Design review: a nanobody against an ankyrin repeat protein of a Cardinium endosymbiont

The target is an ankyrin repeat domain-containing protein from the Cardinium endosymbiont of the dust mite Dermatophagoides farinae, possibly one domain of a longer protein. The binder is a nanobody, numbered sequentially along the chain.

Target sequence: MKDNINSVNKDGNTCAHLAVMQLSPTYNPYALKEMLKAYPNDIDLNIKNNEGKAPLDIAKENGDSYVCAIIEEHQKQYPK

Starting binder sequence: EVQLVESGGGLVQAGGSLRLSCVASGITIDDSLVAWYRQPPGNERDWVATIFKDIILYADSVKGRFTVSRDNAKNTLYLQMNSLEPEDTATYYCWDQTHRIWGQGTLVTVSS

Structure prediction before any mutation:
């Protein structure tokens, strides 16, 4: 079975969820940008993990206005 | 004991190849986002590549030259580096997002 960009791990997190999480002083949004560039129409940024959170929810909780802007601009450009 | 241990670094001539390994112990990496980063001398740690399930992403600077793979039976992440350039000189680190850990790094030096 082939995984896709919207596949989830055991916590319900997609690749986008994991890329948004700020877990290190070397925080870097390039992985998120590359996946949005590579899968602009296929990526579903509305998927909620097992905590009921989409990637944007996590970015807002982190106070990460830069990542929030990246996600919101993508959703505006590629509405579902 | 939870660890990531990189190996395979060394001195190589420009145009050469190296394969780095990141062996995980005390954890499994098969359901995790795992990544390679590198820190050039005197610079910040830069993202190189990410693997999550079948999704593999590369920084523009390494596309076409570097390949990431994972062997779940060996709990190991690989970075095959081809067509190495002096600008690839760095300490290379693996990162496991699920367990929030870094390896200790392995030094790659590319001479002209």
């Amino acid at each position: 079975m082939k995984d896709n960009i919207n596949s989830v791990n055991k916590d319900g997190n997609t690749c986008a969820h994991l890329a948004v999480m700020q877990l290190s002083p070397t925080y870097n949004p390039y992985a998120l940008k590359e996946m949005l560039k590579a899968y602009p129409n296929d990526i579903d940024l509305n998927i909620k993990n097992n905590e009921g959170k989409a990637p944007l929810d996590i970015a807002k909780e982190n106070g990460d206005s830069y990542v929030c802007a990246i996600i919101e601009e993508h959703q505006k450009q590629y509405p579902k | 004991e939870v660890q990531l241990v990189e190996s395979g670094g060394g001195l190589v001539q420009a145009g050469g190849s190296l394969r780095l390994s990141c062996v995980a112990s005390g954890i499994t990496i098969d359901d995790s986002l795992v990544a390679w980063y590198r820190q050039p001398p005197g610079n910040e740690r830069d993202w190189v590549a990410t693997i999550f399930k079948d999704i593999i992403l590369y920084a523009d600077s390494v596309k076409g030259r570097f390949t990431v793979s994972r062997d779940n039976a060996k709990n190991t992440l690989y970075l095959q580096m081809n067509s190495l350039e002096p600008e690839d000189t760095a300490t290379y680190y693996c990162w496991d997002q699920t367990h929030r850990i870094w390896g200790q790094g392995t030094l790659v030096t590319v001479s002209s």

Structures and outcomes alike are computed, not measured: each mutation is judged by how a structure prediction model rates the resulting interface. Whether any of these designs really binds is unknown.

In the starting model, the site on the target combines a greasy helical patch with polar loops. Binder Phe52, in CDR2, sits at the center against target Asn9, Thr14, Cys15 and Leu18, and Leu33 of CDR1 also touches Leu18. Elsewhere in CDR2, Ile55 reaches target Asn4, Ile5 and Tyr39, while Leu57 lies on Glu34 and Met35. Around them, binder Asp31 hydrogen-bonds to the backbone of target Lys10, Gln97 of CDR3 does the same to the backbone of Leu18, and framework Asp60 and Lys63 form salt bridges with target Lys37 and Glu34.

The first mutation is p.Ser32Asp, in CDR1. The variant shows essentially unchanged predicted binding to the target, and the starting design stays the best design so far. Neither the old serine nor the new aspartate has a lasting contact with the target, which probably explains why the added charge matters so little.

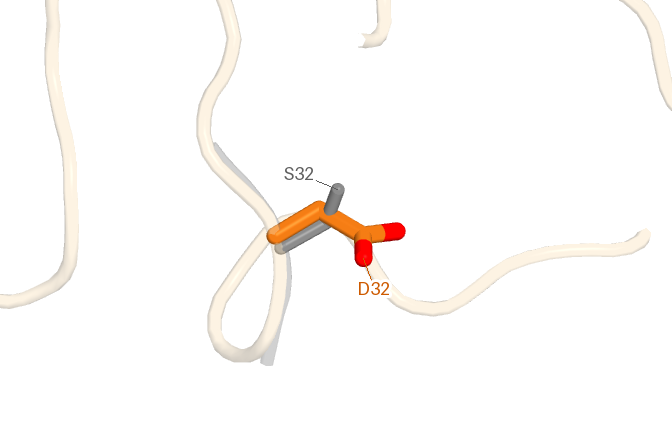
Close-up of p.Ser32Asp, with the old side chain in gray and the new one in orange; target residues are drawn in blue in these views, but none is close enough to appear here. Dashes in these pictures mark polar contacts in a single prediction; a bond that most other predictions lack is treated as absent in the text.

Next comes p.Phe52Gln, in CDR2. Against the best design so far, the variant loses heavily on predicted affinity and is not carried forward. Phe52 lies against target Asn9, Thr14, Cys15 and Leu18, and with glutamine the model no longer settles on a reliable placement. A likely reason is that a polar side chain is a poor substitute for an aromatic one against Cys15 and Leu18.

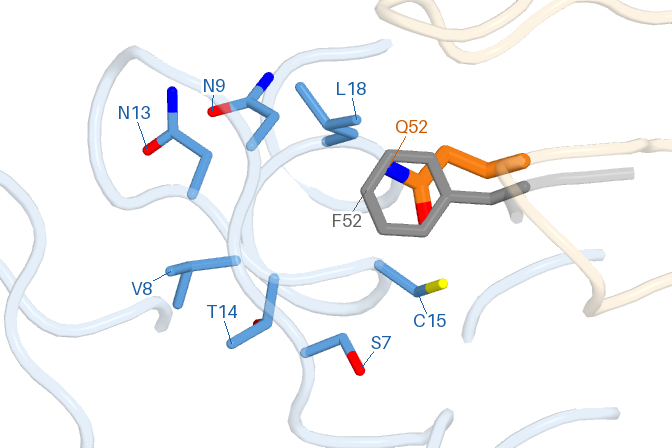
Close-up of p.Phe52Gln near target Asn9, Thr14, Cys15 and Leu18.

The third variant carries p.Ile55Tyr, also in CDR2. Here's the takeaway: predicted binding deteriorates sharply, and the starting design is retained. Ile55 touches target Asn4, Ile5 and Tyr39, but the tyrosine version has no trustworthy interface to read. The larger, more polar side chain may simply not suit the space isoleucine fills.

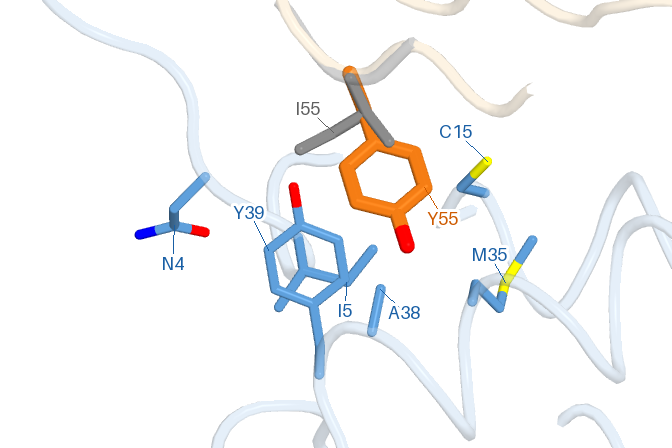
Close-up of p.Ile55Tyr, laid onto the earlier design's pose, near target Asn4, Ile5 and Tyr39.

Two CDR3 mutations are then made together, p.Gln97Arg and p.Thr98Glu. With both in place, the binder is predicted to underperform the best design so far by a wide margin, so neither is kept. Gln97 gives up its hydrogen bond to the backbone of target Leu18; Arg97 lies against Leu18 and Met21 instead, and Glu98 gains a salt bridge with target Lys10. Binder Asp31 also loses its hydrogen bond to the Lys10 backbone. The new salt bridge evidently does not compensate, though the pair cannot be separated.

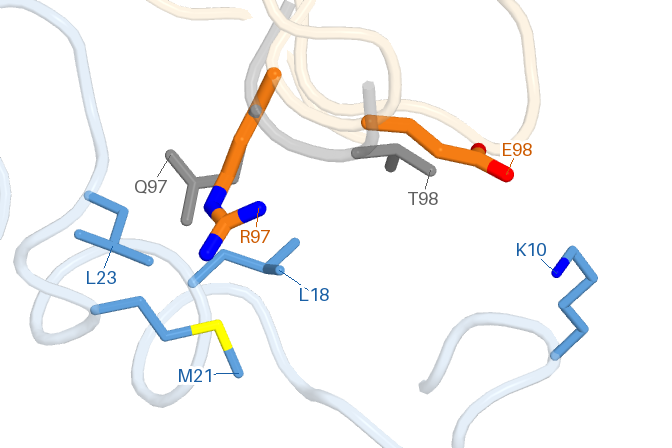
Close-up of p.Gln97Arg and p.Thr98Glu near target Lys10, Leu18 and Met21.

The next mutation is p.Leu57Tyr, at the far end of CDR2. When it is applied, contact with the target is expected to weaken greatly, and the starting design stands. Leu57 rests on target Glu34 and Met35, whereas the tyrosine variant gives no dependable pose. The added bulk and polarity are plausible culprits.

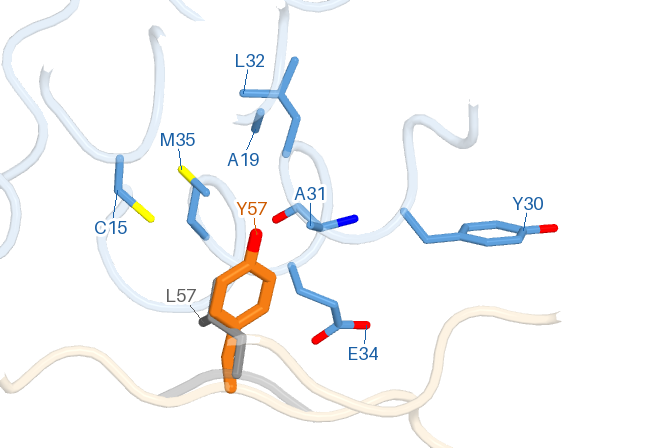
Close-up of p.Leu57Tyr, laid onto the earlier design's pose, near target Ala31, Glu34 and Met35.

p.Ser32Asp now returns, this time paired with p.His99Arg in CDR3. Honestly, the double mutant looks like an improvement in the predictions, and it becomes the best design so far. The contacts do not explain why: Asp32 only grazes target Leu18, and neither His99 nor Arg99 holds a lasting contact. Because p.Ser32Asp alone made almost no difference, the gain appears to need p.His99Arg, but that mutation was never tried alone.

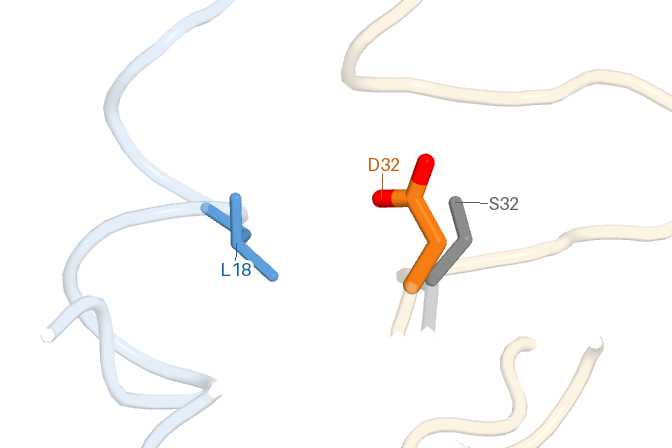
Close-up of p.Ser32Asp, from the variant that also carries p.His99Arg, near target Leu18.

On this new background, p.Lys53Phe in CDR2 is combined with p.Arg100Val in CDR3. The variant shows greatly reduced predicted binding to the target, and both mutations are dropped. Lys53 lightly touches target Ser7, Val8 and Asn9; Phe53 sits on Ser7, while position 100 has no lasting contact either way. Binder Asp31 loses both Asn9 and its hydrogen bond to the Lys10 backbone. A greasy ring may be poorly matched to this polar loop, but the blame cannot be assigned to one mutation.

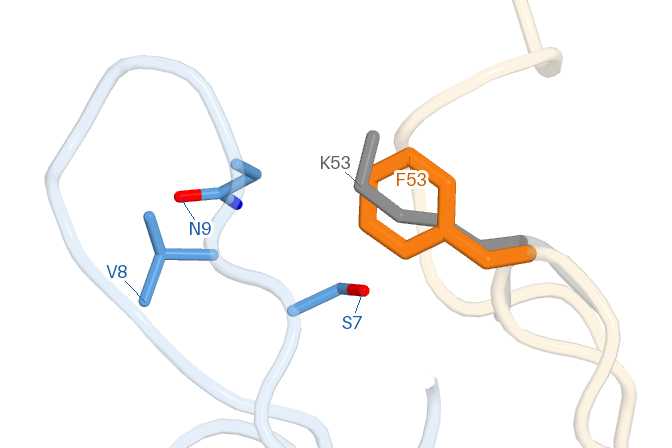
Close-up of p.Lys53Phe near target Ser7, Val8 and Asn9.

CDR1 is next, with p.Asp31Lys and p.Asp32Glu together. Against the best design so far, the variant loses badly on predicted affinity and is set aside. Asp31 had touched target Asn9 and hydrogen-bonded to the backbone of Lys10; the new pair yields no reliable pose. Reversing the charge at position 31 puts a lysine near the target's own Lys10, a likely source of repulsion, although the change at position 32 was not tested separately.

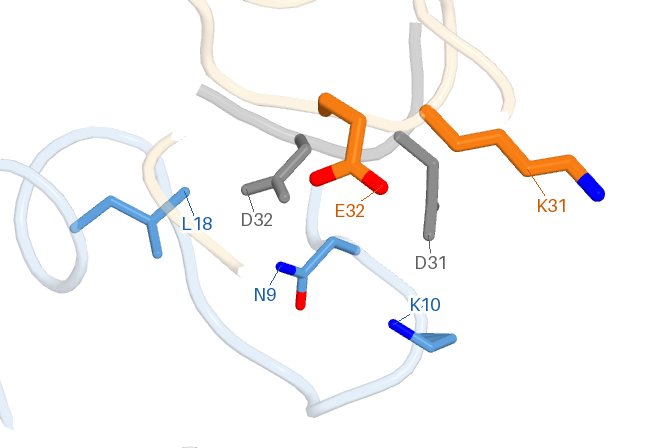
Close-up of p.Asp31Lys and p.Asp32Glu, laid onto the earlier design's pose, near target Asn9, Lys10 and Leu18.

Two CDR3 mutations follow, p.Thr98Asn and p.Arg100Met. The takeaway is that predicted binding deteriorates, though less drastically than in the preceding variant, and the best design so far is unchanged. Asn98 brushes target Asn9 and Leu18, much as Thr98 brushed Leu18, and Met100 finds target Leu23. Binder Asp31 even gains a salt bridge with Lys10. The contacts therefore do not explain the loss, a reminder that added contacts need not mean a better prediction.

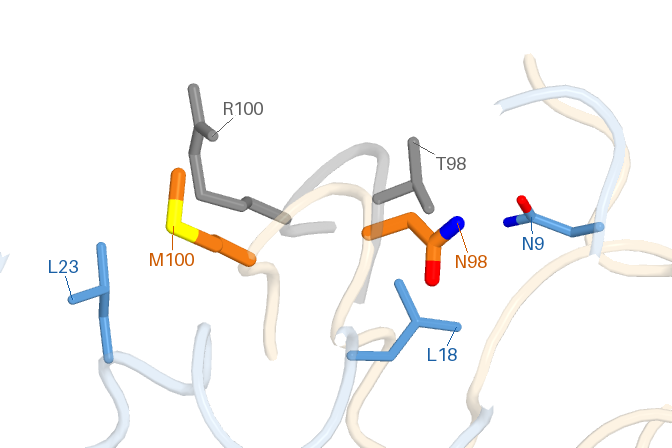
Close-up of p.Thr98Asn and p.Arg100Met near target Asn9, Leu18 and Leu23.

Position 52 is revisited with p.Phe52Trp. The binder is predicted to underperform the best design so far by a large margin, and Phe52 stays. Trp52 still lies against target Thr14, Cys15 and Leu18 and adds Ser7 and Val8, but it gives up Asn9. Aromatic character alone is evidently not enough here; the larger ring system may be too big for the site.

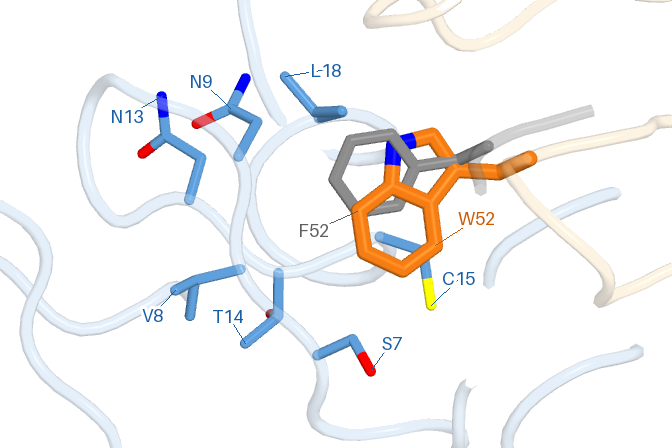
Close-up of p.Phe52Trp near target Ser7, Val8, Thr14, Cys15 and Leu18.

Two CDR2 mutations come next, p.Thr50Phe and p.Asp54Lys. With them applied, contact with the target is expected to weaken severely, so they are not carried forward. Phe50 gains target Ala19, Ala31 and Met35, where Thr50 had only brushed Ala31, and Lys54 sits against Asp3, an opposite charge. Yet binder Asp31 loses Asn9. Extra greasy contact and better-matched charge do not rescue the prediction, and the contacts leave the cause open.

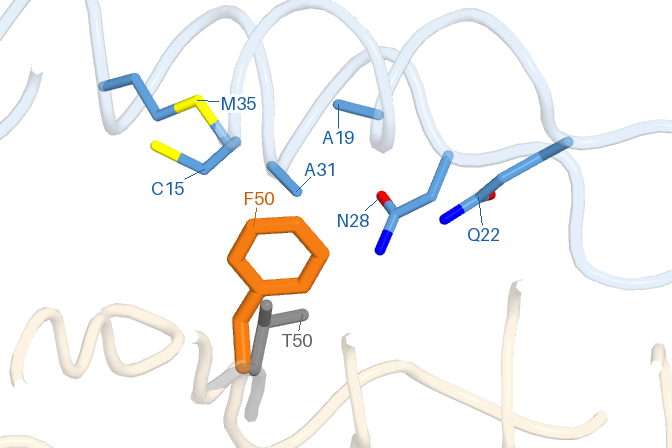
Close-up of p.Thr50Phe, from the variant that also carries p.Asp54Lys, near target Ala19, Ala31 and Met35.

The next mutation is p.Leu33Tyr, in CDR1. Honestly, this mutant looks like an improvement in the predictions, and it replaces the best design so far. Leu33 touches target Leu18; Tyr33 covers Cys15, Leu18 and Ala19. Binder Ile55 shifts from Asn4 to Cys15, while Asp31 loses its contacts with Asn9 and the Lys10 backbone. The broader reach of the aromatic side chain over the helical patch probably outweighs those losses.

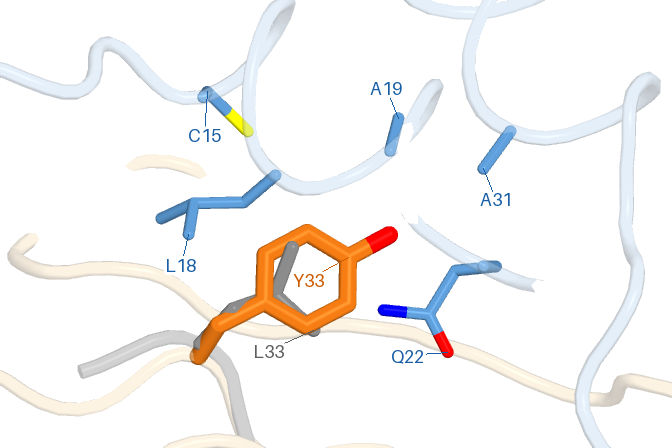
Close-up of p.Leu33Tyr near target Cys15, Leu18 and Ala19.

The new residue is then changed in p.Tyr33Phe, together with p.Asp54Glu in CDR2. The variant shows greatly reduced predicted binding to the target, and the tyrosine design is retained. Phe33 touches the same Cys15, Leu18 and Ala19, and Glu54 stays beside target Asp3, as Asp54 did. The contacts give no explanation, and the pair alone cannot show which mutation is responsible.

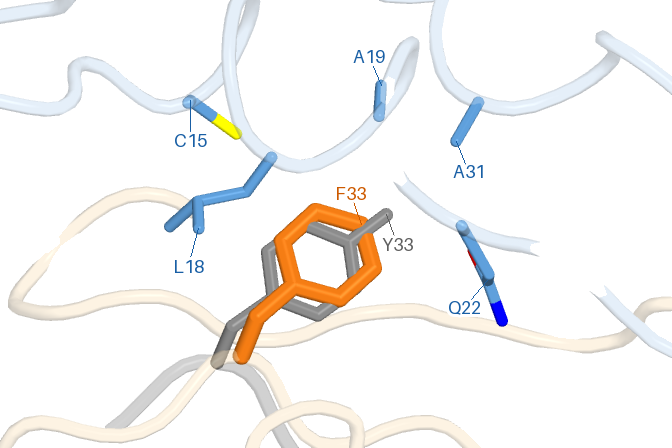
Close-up of p.Tyr33Phe, from the variant that also carries p.Asp54Glu, near target Cys15, Leu18 and Ala19.

p.Tyr33Leu is tried next, again with p.Asp54Glu. Against the best design so far, the variant loses on predicted affinity, and Tyr33 and Asp54 remain. Leu33 keeps Leu18 and Ala19 but lets go of Cys15. Glu54 gains hydrogen bonds to Ser7 and the Asn4 backbone, and Asp31 recovers its earlier contacts. These polar gains do not offset the loss, which may partly reflect leucine's smaller reach.

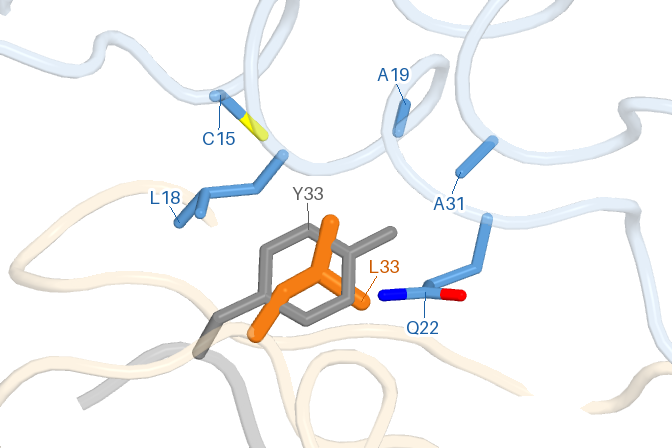
Close-up of p.Tyr33Leu, from the variant that also carries p.Asp54Glu, near target Cys15, Leu18 and Ala19.

The same two positions change again in p.Tyr33Arg with p.Asp54Tyr. The takeaway is a steep deterioration in predicted binding, and the best design so far holds. The model offers no dependable pose for either new side chain. A charged arginine is a doubtful match for the greasy patch under Tyr33, but p.Asp54Tyr could contribute just as well.

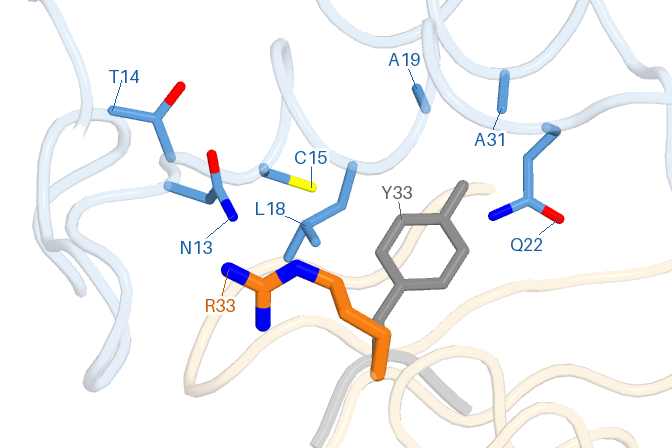
Close-up of p.Tyr33Arg, from the variant that also carries p.Asp54Tyr, laid onto the earlier design's pose near target Cys15, Leu18 and Ala19.

The next mutation is p.Tyr58Glu, at the edge of CDR2. The binder is predicted to perform about like the best design so far, so there is no reason to replace it. Both the tyrosine and the glutamate make only passing contact with target Glu34, and Ile55 loses its touch on Asp3. The side chain's marginal position probably explains the small effect, even with like charges facing each other.

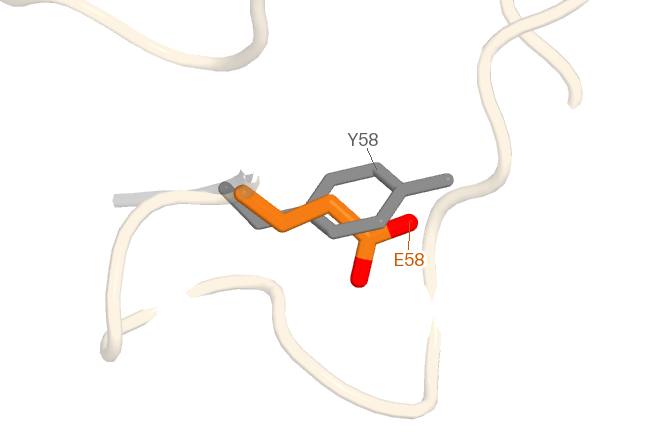
Close-up of p.Tyr58Glu; no target residue is close enough to be drawn.

CDR3 is tested once more with p.Gln97Glu. When it is applied, contact with the target is expected to weaken markedly, and Gln97 is kept. Gln97 hydrogen-bonds to the Leu18 backbone and to target Gln22; Glu97 loses both bonds, though it still touches Leu18 and adds Thr26. It also brings a negative charge near target Asp11, so lost hydrogen bonding and repulsion are both reasonable explanations.

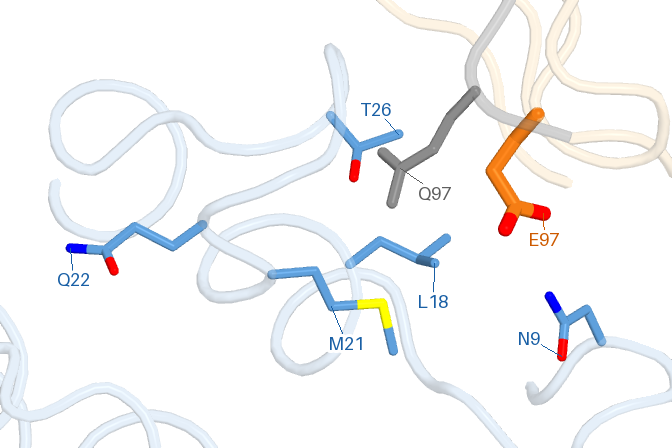
Close-up of p.Gln97Glu near target Leu18, Gln22 and Thr26.

p.Ile55Tyr reappears on the newer background, with p.Trp95Leu in CDR3. Honestly, this mutant looks like a large step backward in the predictions, and neither mutation is kept. Ile55 now touches target Asp3, Ile5 and Cys15, and Trp95 lies on Thr26; the variant has no reliable pose. Since p.Ile55Tyr was also poor alone in the starting design, it may account for much of the loss, while the effect of p.Trp95Leu remains unknown.

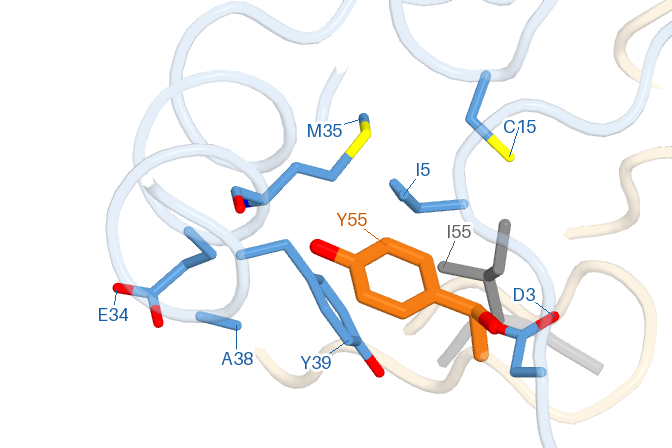
Close-up of p.Ile55Tyr, from the variant that also carries p.Trp95Leu, near target Asp3, Ile5 and Cys15.

Finally, p.Tyr33Phe is made alone. The variant shows greatly reduced predicted binding to the target, so Tyr33 stays. Phe33 again covers Cys15, Leu18 and Ala19, but binder Tyr37 loses Thr26 and Trp47 loses Asn28. The mutation removes only a hydroxyl group, which therefore seems to matter, although no direct contact shows how. It also means that p.Asp54Glu is not needed to explain the earlier phenylalanine result.

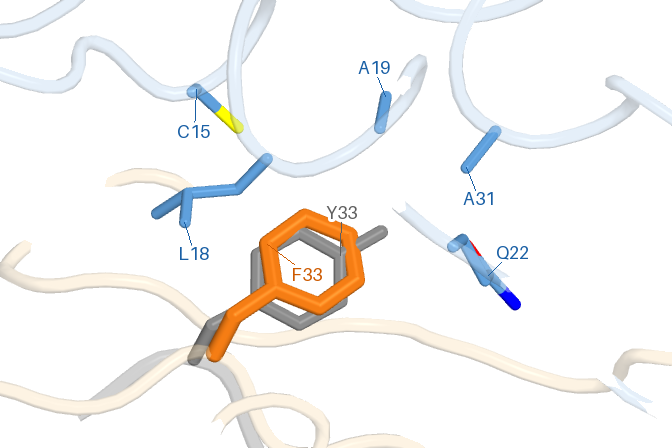
Close-up of p.Tyr33Phe near target Cys15, Leu18 and Ala19.

The overall best design is the starting nanobody with p.Ser32Asp, p.His99Arg and p.Leu33Tyr. It is predicted to be far better than the start, with a confidently modelled interface.

Final binder sequence: EVQLVESGGGLVQAGGSLRLSCVASGITIDDDYVAWYRQPPGNERDWVATIFKDIILYADSVKGRFTVSRDNAKNTLYLQMNSLEPEDTATYYCWDQTRRIWGQGTLVTVSS

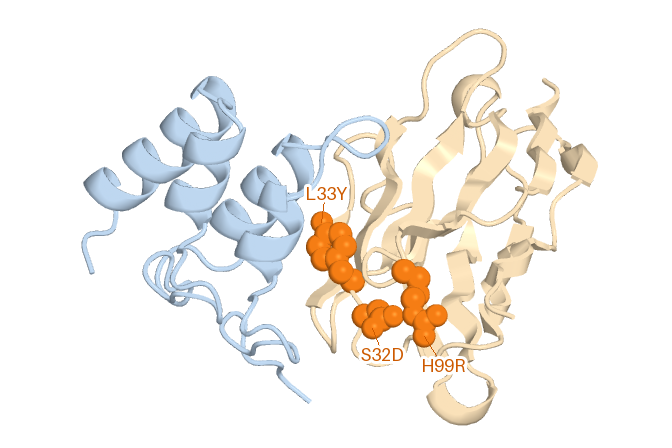
The whole final complex, with the target in pale blue, the binder in pale orange and the side chains that differ from the start as orange spheres.

What this target wants, as far as the predictions go, is a snug greasy center with a polar rim. They favor tyrosine at binder position 33, over Cys15, Leu18 and Ala19: phenylalanine fares much worse alone, and leucine and arginine fare worse in pairs. Phenylalanine is favored at 52, where both a polar glutamine and a larger tryptophan are costly. Isoleucine at 55 and leucine at 57 are preferred to tyrosine, so extra aromatic bulk is best avoided there.

At position 97, the predictions favor a neutral side chain that can hydrogen-bond to the Leu18 backbone and Gln22; glutamate is poor alone, and arginine is poor in a pair. At the rim, they give no reason to move away from Asp31, Lys53 or Asp54, but those positions changed only in combinations, so their individual preferences are unsettled. Framework Asp60 and Lys63 keep their salt bridges with target Lys37 and Glu34, and are sensible to preserve, though untested. Positions 32 and 58 look tolerant, and Arg99 merits a test on its own. Above all, new contacts are not a reliable guide: several variants gained them and were still predicted to be worse.